# Poly(3-hydroxybutyrate) depolymerase: designing a nanobody one mutant at a time

The target is poly(3-hydroxybutyrate) depolymerase, and the binder is a nanobody. Every structure and every binding outcome here is computed; no laboratory affinity measurement supports any of them. Residues are numbered sequentially along each chain.

Target sequence, possibly one domain of the protein: MSNIDIHAYHKLSHEEALNAADELSVDLADKFGINYGWEDEVIHFERPGVNGQIEVKDSELRIKANLGFMLMMLKQPIEQEIVRYLREHFGCEFEQV

Starting nanobody: QVQLQESGGGLVQAGGSLRLSCAASGSSFIILSVDWDRQAPGKQRELVATIFMDGLTLYADSVKGRFTISRDNAKNTVYLQMNSLKPEDTAVYYCNAFAKLRRHGRERYWGQGTQVTVSS

Structure prediction before any mutation:
């Protein structure tokens, strides 16, 4: 069951959306120790206690992650950072979740 | 590349204490986070404690109040102070470090483990 499921709506070109996903992934790696890699147009990210992905779509980035019990305290900080980073750097908009 | 060396394990009576060390060595790296995991015979590996670059620490419920993770950046070493040890803490303890390399991005490195045995 995914603990994090964020729809980040964007008006970026496809190339810019791929870059946004990559930049977000670098930010999460630095702040939360989450490694990542690309497979096609999907980023898969993971560390002990976290796994997830970012799908790059025409008008949205969809970020889904599962957190282990010990890392559940990081749910809100990770969600807040995803929203903050994408809003501030790429102008993404979000539905209430 | 980064090498991790655990030390400080051993045999201790219930109620006792041990301090584990995880020393990182190598060229041109910054440690972003360090985890301690443990695995008892016949059980799944479990995350015990983590410390992030900004000093935030997290603990498994089973060790909260008894274990403390800390880091000494000058020595590139992370410690796990284990107090009030119980027989159920018996396991091989592993450290892993997520590091940023000057020229090669980010990688996770694993130690070989150190045995902790807590007798009744």
């Amino acid at each position: 069951m995914s603990n994090i499921d964020i729809h980040a709506y964007h008006k970026l070109s496809h190339e810019e959306a791929l870059n946004a996903a990559d930049e977000l992934s670098v930010d999460l790696a630095d702040k939360f120790g989450i490694n990542y890699g690309w497979e096609d147009e999907v980023i898969h990210f993971e560390r002990p206690g976290v796994n997830g992905q970012i799908e790059v779509k025409d008008s949205e980035l969809r970020i889904k992650a599962n957190l282990g019990f010990m890392l559940m305290m990081l749910k809100q900080p990770i969600e807040q950072e995803i929203v903050r980073y994408l809003r501030e750097h790429f102008g993404c908009e979000f539905e209430q979740v | 590349q980064v090498q991790l060396q655990e030390s400080g394990g051993g045999l201790v009576q219930a109620g006792g204490s041990l301090r584990l060390s995880c020393a990182a060595s190598g060229s041109s790296f910054i440690i972003l986070s360090v985890d301690w995991d443990r695995q008892a015979p016949g059980k799944q590996r479990e995350l015990v404690a983590t410390i992030f670059m900004d000093g935030l620490t997290l603990y498994a419920d089973s060790v909260k109040g008894r274990f403390t993770i800390s880091r000494d950046n000058a020595k590139n070493t992370v410690y796990l102070q284990m107090n009030s040890l119980k027989p159920e803490d018996t396991a091989v303890y592993y450290c892993n470090a997520f590091a940023k390399l000057r020229r090669h991005g980010r990688e996770r490195y694993w130690g070989q483990g150190t045995q902790v045995t807590v007798s009744s």

## T50E, L58S and R108S

Problem: In the starting nanobody, Thr50 packs against the target's Met70, and Leu58 against its Met73 and Leu74. Arg108 hydrogen-bonds to the backbone of the target's Gly33 and rests on Pro48, despite sitting near the like-charged Arg47. What happens when T50E, L58S and R108S arrive together?

Solution: Predicted binding is sharply reduced, and the starting design stays the current lead. The model no longer settles on a trustworthy placement, so no new contacts can be read. A likely factor is polarity: Glu50 and Ser58 put polar groups where the target offers mostly nonpolar side chains.

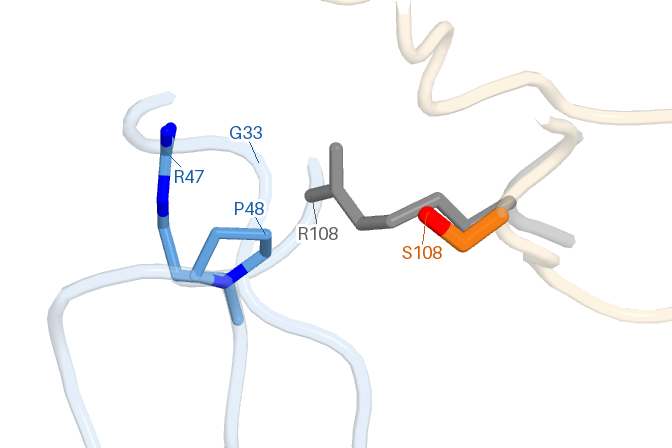
R108S near the target's Gly33, Arg47 and Pro48, with the old side chain gray, the new one orange, the target's residues blue, and the mutant laid onto the earlier pose. These views use one predicted model apiece and draw its polar contacts as dashes; the text follows the consensus of the predictions, so the two can differ.

## R106F

Problem: The binder's Arg106 forms a salt bridge with the target's Asp30. R106F, the only replacement in this mutant, trades that charge for an aromatic ring. Can the ring stand in for it?

Solution: Not here: predicted binding falls steeply, and the lead is kept. The binding pose becomes uncertain. Phe cannot form a salt bridge, so the unpaired Asp30 is a plausible cause.

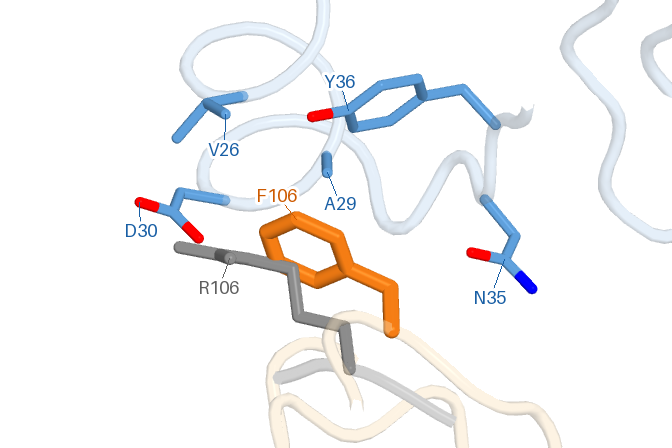
R106F laid onto the earlier pose, near the target's Val26, Ala29, Asp30, Asn35 and Tyr36.

## M53K, Y59K, R103Y and H104R

Problem: These four binder positions do little in the current lead. Tyr59 grazes the target's Met70, while Met53, Arg103 and His104 have no lasting contact. Do M53K, Y59K, R103Y and H104R change anything?

Solution: Predicted binding is improved, and the mutant becomes the current lead with all four replacements. The new contacts are modest: Lys53 comes lightly against the target's Asp30, Lys59 still grazes Met70, and Tyr103 and Arg104 reach nothing steadily. A positive charge near Asp30 may help, but the contacts explain only part of the gain.

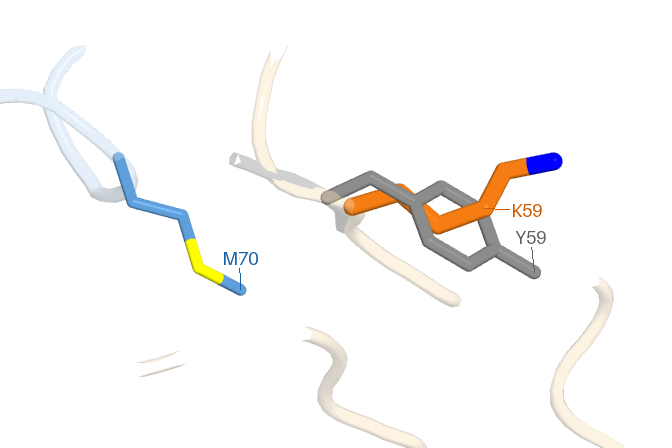
Y59K beside the target's Met70.

## F52W, N96V, F98H and R108I

Problem: Phe52 of the binder packs on the target's Phe32 and Leu74, and Asn96 brushes Pro48. Phe98 is buried against Ala29, Gly33, Ile34 and Asn35, and Arg108 holds the Gly33 backbone. How does the interface take F52W, N96V, F98H and R108I at once?

Solution: The mutant's predicted binding is far lower, so the lead does not change. No reliable pose emerges. Ile108 has no side-chain group able to hydrogen-bond to Gly33, which may contribute, though four simultaneous replacements cannot be told apart.

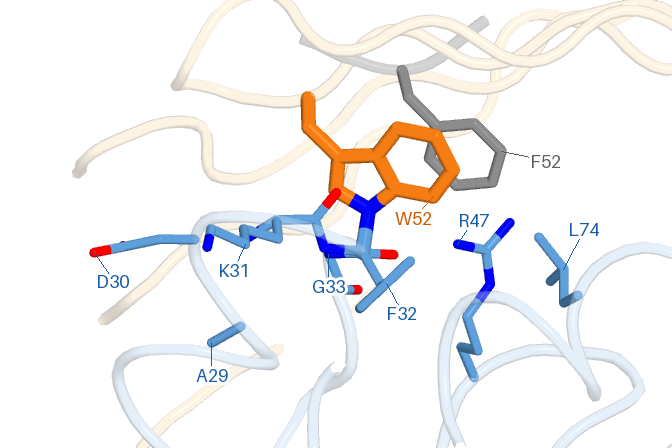
F52W near the target's Ala29, Asp30, Lys31, Phe32, Gly33, Arg47 and Leu74.

## L58A, R106F and E107R

Problem: In the current lead, the binder's Leu58 packs on the target's Leu71, Met73 and Leu74, Arg106 pairs with Asp30, and Glu107 touches nothing steadily. L58A shortens the first, R106F removes a charge, and E107R reverses one. What is the net effect?

Solution: Predicted binding is essentially unchanged, and the lead stays. Ala58 keeps only a light touch on Met70 and Leu71, but Phe106 packs on Val26, Ala29 and Tyr36. Elsewhere on the binder, Lys53 now pairs with Asp30 and Leu56 packs on Met73. The Lys53 salt bridge may offset the one lost with Arg106.

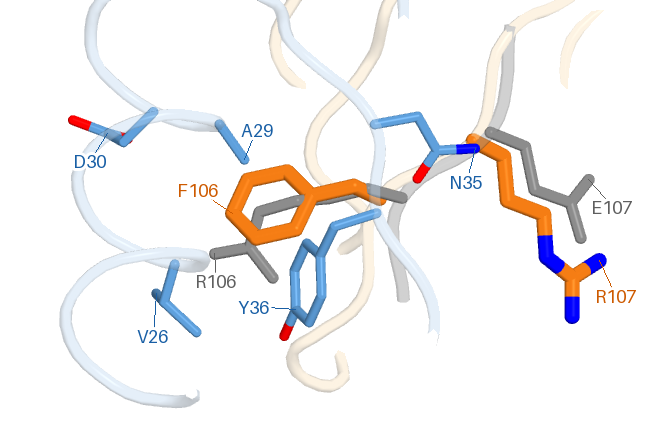
R106F and E107R near the target's Val26, Ala29, Asp30, Asn35 and Tyr36.

## F98M, R106K and R108V

Problem: The binder's Phe98 fills a site lined by the target's Ala29, Gly33, Ile34 and Asn35. Arg106 pairs with Asp30, and Arg108 bonds to the Gly33 backbone. F98M keeps a nonpolar side chain, R106K keeps a charge, and R108V keeps neither charge nor polarity. Is that enough?

Solution: It is not, by a wide margin: predicted binding drops heavily and the lead remains. The mutant has no dependable pose. Val108 cannot replace Arg108's hydrogen bond, one possible reason among the three replacements.

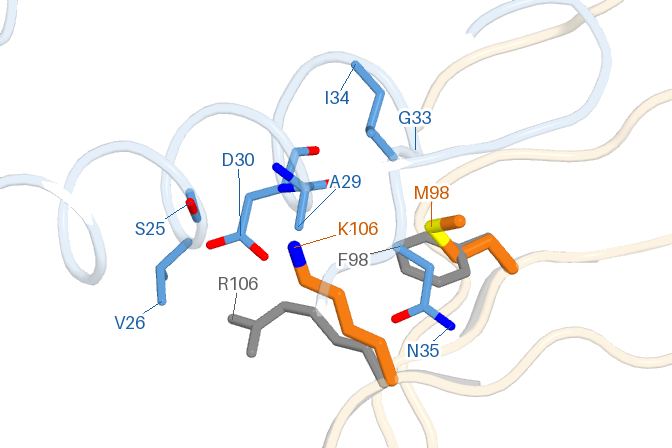
F98M and R106K laid onto the earlier pose, near the target's Ser25, Val26, Ala29, Asp30, Gly33, Ile34 and Asn35.

## R106F, on the newer lead

Problem: R106F returns as a single replacement, now with Lys53 and the other carried-forward changes in place. Arg106 still forms its salt bridge with the target's Asp30. Does the new background alter the answer?

Solution: Predicted binding is again strongly reduced, and the lead holds. This time there is a pose to inspect: Phe106 packs on Val26, Ala29 and Asp30, and the binder's Lys100 forms a salt bridge with Asp30. Those contacts look reasonable, so they do not explain the fall.

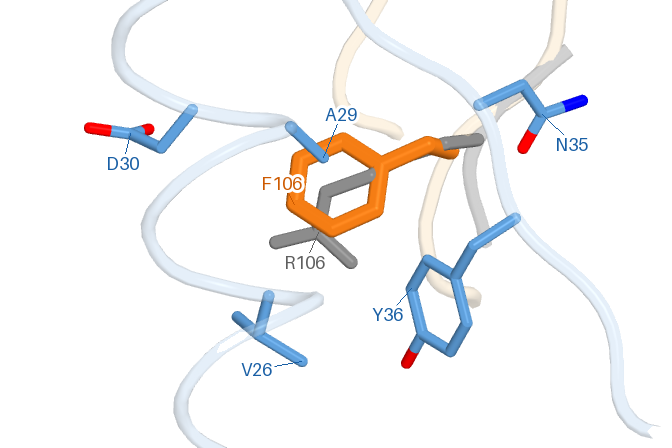
R106F near the target's Val26, Ala29, Asp30, Asn35 and Tyr36.

## S33A, K100R and R106F

Problem: The binder's Ser33 lightly touches the target's Gly33 and Arg47, Lys100 has no steady partner, and Arg106 pairs with Asp30. What does R106F do in the company of S33A and K100R?

Solution: Predicted binding is improved, and all three replacements pass into the current lead. Arg100 now forms the salt bridge with Asp30, while Phe106 packs on Val26, Ala29, Asp30 and Tyr36. Ala33 keeps its light touches, and the binder's Leu32 loses its packing on Asp30. Having both a charge and a ring at this site may help, but the separate shares of S33A and K100R are unknown.

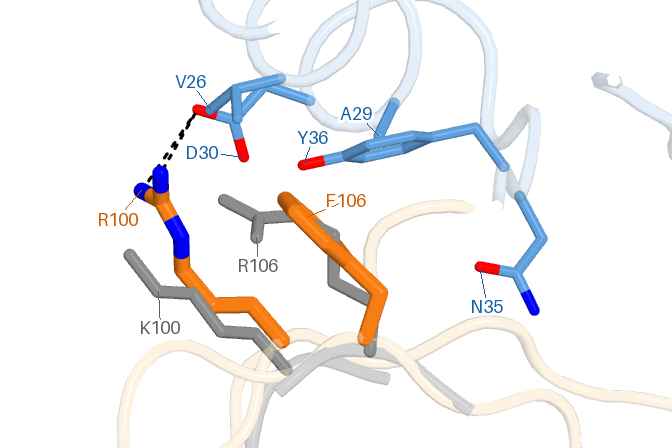
R106F and K100R near the target's Val26, Ala29, Asp30, Asn35 and Tyr36.

## K59Y, A99V and R100K

Problem: The binder's Lys59 grazes the target's Met70, Ala99 has no steady contact, and Arg100 pairs with Asp30. K59Y restores the starting residue, A99V adds a little bulk, and R100K swaps one positive side chain for another. Does the balance shift?

Solution: There is no real change in predicted binding, and the lead stays. Tyr59 still grazes Met70, Val99 finds no partner, and Lys100 only lightly touches Asp30. Keeping a positive charge near Asp30 may be why the weaker contact costs so little.

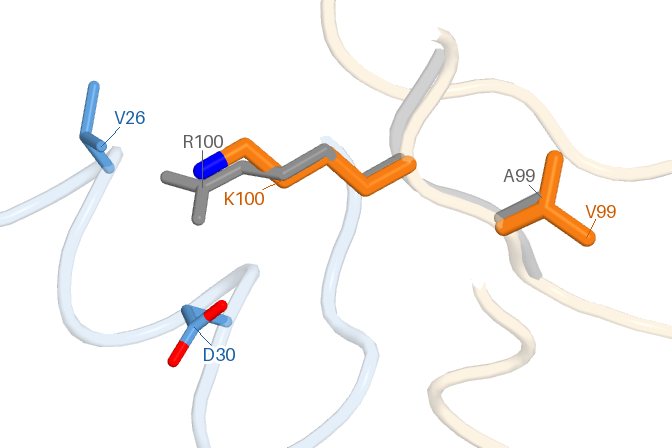
R100K and A99V near the target's Val26 and Asp30.

## L32M

Problem: The binder's Leu32 lies lightly against the target's Ala29 and Asp30. L32M, made alone, gives a longer, more flexible nonpolar side chain. Is that a better fit?

Solution: Predicted binding is reduced, and the lead keeps Leu32. Met32 actually packs more firmly on Asp30, so the contacts do not account for the loss.

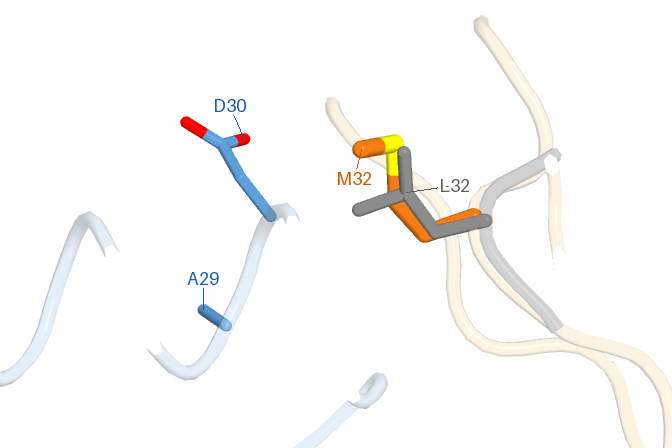
L32M near the target's Ala29 and Asp30.

## D35G

Problem: The binder's Asp35 forms a salt bridge with the target's Arg47. D35G, the only replacement here, removes the whole side chain. How much rests on it?

Solution: A great deal, by prediction: binding is sharply reduced and the lead is unchanged. The mutant loses its well-defined pose. Gly has no charge to offer Arg47, which is the simplest likely reason.

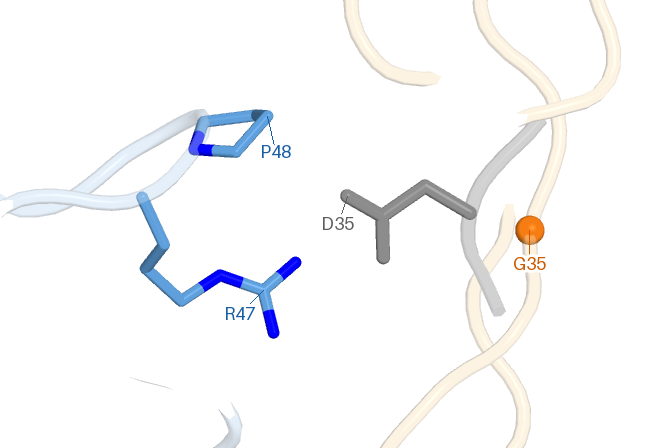
D35G laid onto the earlier pose, near the target's Arg47 and Pro48.

## D35Y, L56I, F106N and R108I

Problem: The binder's Asp35 pairs with the target's Arg47, and Leu56 grazes Leu74. Phe106 packs on Val26, Ala29, Asp30 and Tyr36, while Arg108 bonds to the Gly33 backbone. What follows from D35Y, L56I, F106N and R108I together?

Solution: Predicted binding is far weaker, so the lead carries on. No pose can be trusted. Tyr35, like Gly35 before it, lacks the negative charge that faces Arg47, a likely contributor, although the other replacements may also matter.

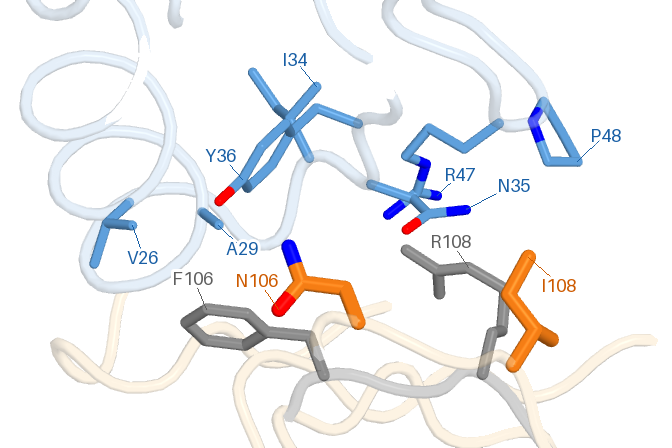
F106N and R108I near the target's Val26, Ala29, Ile34, Asn35, Tyr36, Arg47 and Pro48.

## A33Y, T50N, F52L and L58K

Problem: The binder's Ala33 lightly touches the target's Gly33 and Arg47, and Thr50 packs on Met70. Phe52 packs on Phe32 and Leu74, and Leu58 on Leu71, Met73 and Leu74. Can this surface accept A33Y, T50N, F52L and L58K?

Solution: The prediction is a large loss of binding, and the lead stands. The model finds no convincing placement. Lys58 would bring a charge to a nonpolar patch, a plausible but unisolated cause.

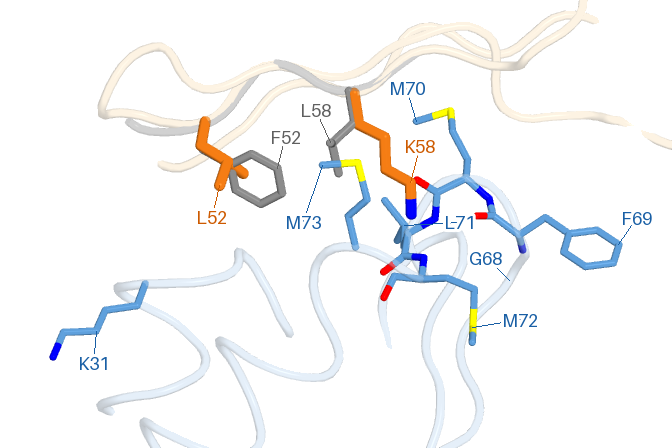
F52L and L58K laid onto the earlier pose, near the target's Lys31, Gly68, Phe69, Met70, Leu71, Met72 and Met73.

## F98V, R100K and R104E

Problem: The binder's Phe98 packs on the target's Ala29, Gly33, Ile34 and Asn35, Arg100 pairs with Asp30, and Arg104 brushes Val26. What do F98V, R100K and R104E do to this loop?

Solution: Predicted binding is greatly reduced, and the lead is retained. Val98 reaches only Gly33, Lys100 and Glu104 have no steady partner, and Phe106 loses Tyr36. New contacts from Thr50 to Arg47, and from Arg108 to Asn35 and Arg47, do not compensate. Val is smaller than Phe and probably fills the site less well.

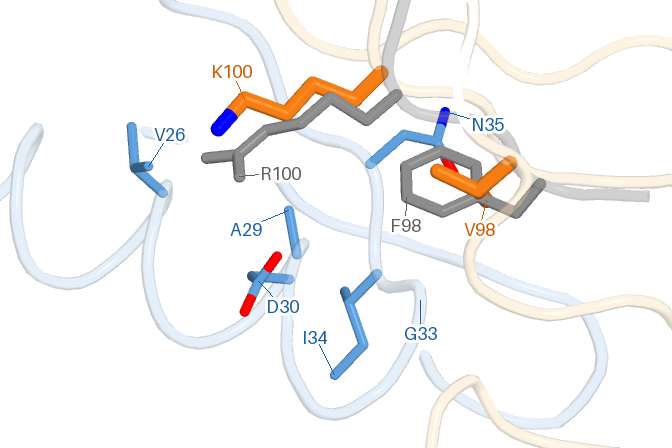
F98V and R100K near the target's Val26, Ala29, Asp30, Gly33, Ile34 and Asn35.

## R102S

Problem: The binder's Arg102 has no lasting contact with the target. R102S replaces a long charged side chain with a small polar one. Can a residue that touches nothing matter?

Solution: It appears so: predicted binding is improved, and R102S joins the current lead. Ser102 also touches nothing, but its neighbor Tyr103 now hydrogen-bonds to the target's Glu23 and packs on it, and Leu32 packs on Asp30. The smaller side chain may let the loop settle differently, an indirect effect.

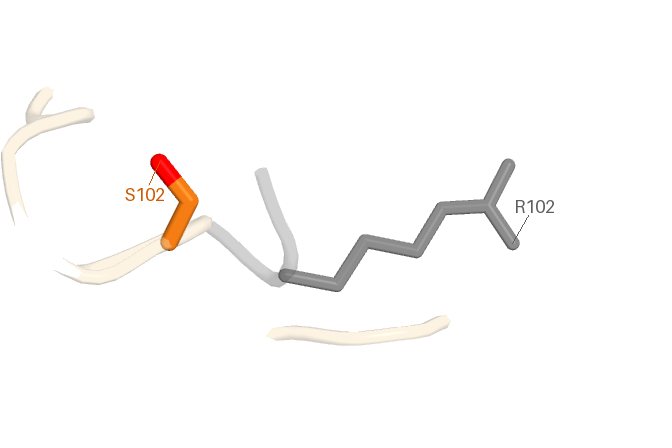
R102S, with the old binder laid onto the new pose and no target residue close enough to be drawn.

## L32F, F98I, Y103F and F106Y

Problem: In the current lead, the binder's Leu32 packs on the target's Asp30, and Phe98 on Ala29, Gly33, Ile34 and Asn35. Tyr103 hydrogen-bonds to Glu23 and packs on Val26, while Phe106 packs on Val26, Ala29 and Tyr36. Do L32F, F98I, Y103F and F106Y preserve enough of this?

Solution: Predicted binding is cut severely, leaving the lead as it was. The pose is no longer defined. Phe103 lacks the hydroxyl group needed for the side-chain hydrogen bond to Glu23, one possible cause of several.

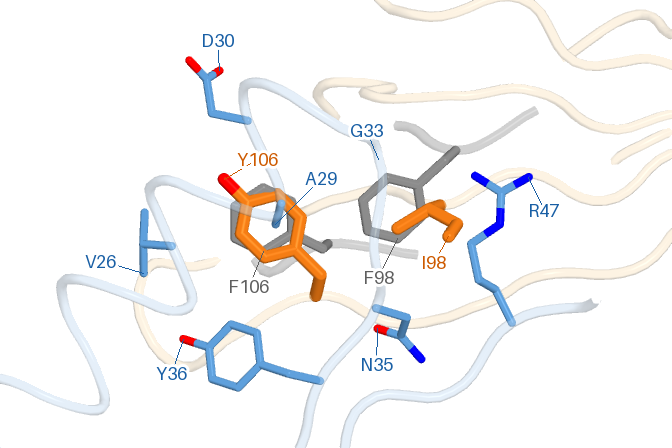
F106Y and F98I near the target's Val26, Ala29, Asp30, Gly33, Asn35, Tyr36 and Arg47.

## L32Y, L58I, R100W and R108I

Problem: The binder's Leu32 packs on the target's Asp30, Leu58 on Leu71, Met73 and Leu74. Arg100 pairs with Asp30, and Arg108 holds the Gly33 backbone. How do L32Y, L58I, R100W and R108I fare as a set?

Solution: Poorly: the mutant shows a large drop in predicted binding, and the lead persists. Its placement on the target is unclear. Trp100 and Ile108 both give up a positive charge, so lost polar contacts are a reasonable suspect.

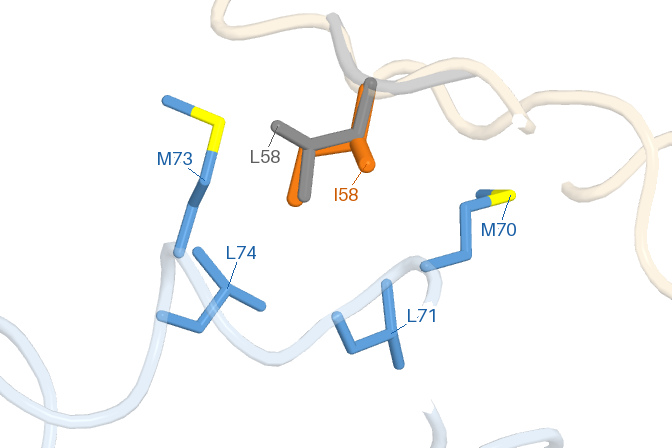
L58I laid onto the earlier pose, near the target's Met70, Leu71, Met73 and Leu74.

## L32I, R100Y and R108G

Problem: The binder's Leu32 packs on the target's Asp30, Arg100 forms a salt bridge with the same residue, and Arg108 bonds to the Gly33 backbone. What remains after L32I, R100Y and R108G?

Solution: Predicted binding is far below the lead, which is kept. Ile32 still packs on Asp30, but Tyr100 has no steady contact, Gly108 only grazes Asn35, and Tyr103 loses Glu23 and Val26. New contacts from Asp35, Thr50 and Phe52 to Pro48 or Arg47 do not make up for this. The loss of two charged side chains is a likely factor.

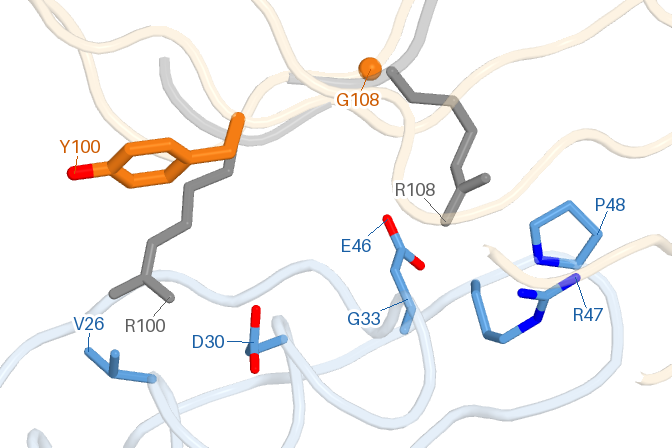
R108G and R100Y near the target's Val26, Asp30, Gly33, Glu46, Arg47 and Pro48.

## The final design

The best design is the lead that gained R102S. It carries M53K, Y59K, R103Y, H104R, S33A, K100R, R106F and R102S, and its predicted binding is greatly improved over the start.

Final nanobody: QVQLQESGGGLVQAGGSLRLSCAASGSSFIILAVDWDRQAPGKQRELVATIFKDGLTLKADSVKGRFTISRDNAKNTVYLQMNSLKPEDTAVYYCNAFARLSYRGFERYWGQGTQVTVSS

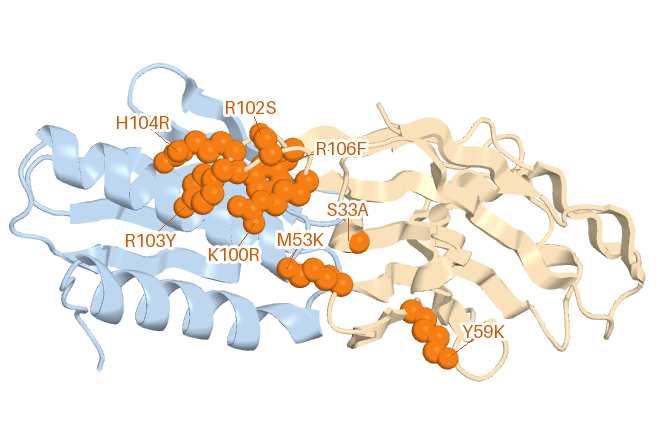
The whole final complex, with the target pale blue, the binder pale orange and the side chains that differ from the start as orange spheres.

## What this target wants from a binder

The predictions favor a negative charge at binder position 35, facing the target's Arg47. This is the clearest lesson, because D35G fails alone. They also favor Arg108, which reaches the Gly33 backbone and Pro48: Ser, Ile, Val and Gly all accompany large losses, though always alongside other replacements.

Around the target's acidic residues, positive side chains suit the site. In the final model, Lys53 and Arg100 pair with Asp30, and Arg104 with Asp22 and Glu23. Lys100 seems tolerable, while Trp100 and Tyr100 appear only in failing mutants. Tyr103 adds a hydrogen bond to Glu23.

Nonpolar surfaces need matching side chains. Phe98 sits against Ala29, Gly33, Ile34 and Asn35, and no substitute tried there succeeds, though none is tested alone. Phe52 and Leu58 cover the patch around Phe32, Leu71, Met73 and Leu74. Polar or charged replacements at 58 look risky, while Ala58 appears in a mutant that holds level.

Position 106 teaches caution. Phe fails alone twice, yet belongs to the best design alongside K100R and S33A, so its value depends on its surroundings. Leu32 is best left alone, since even L32M costs binding. And R102S shows that a residue without contacts can still matter.

What to avoid, then, is removing Asp35's charge, trading away Arg108, shrinking Phe98, or judging a replacement by its contacts alone.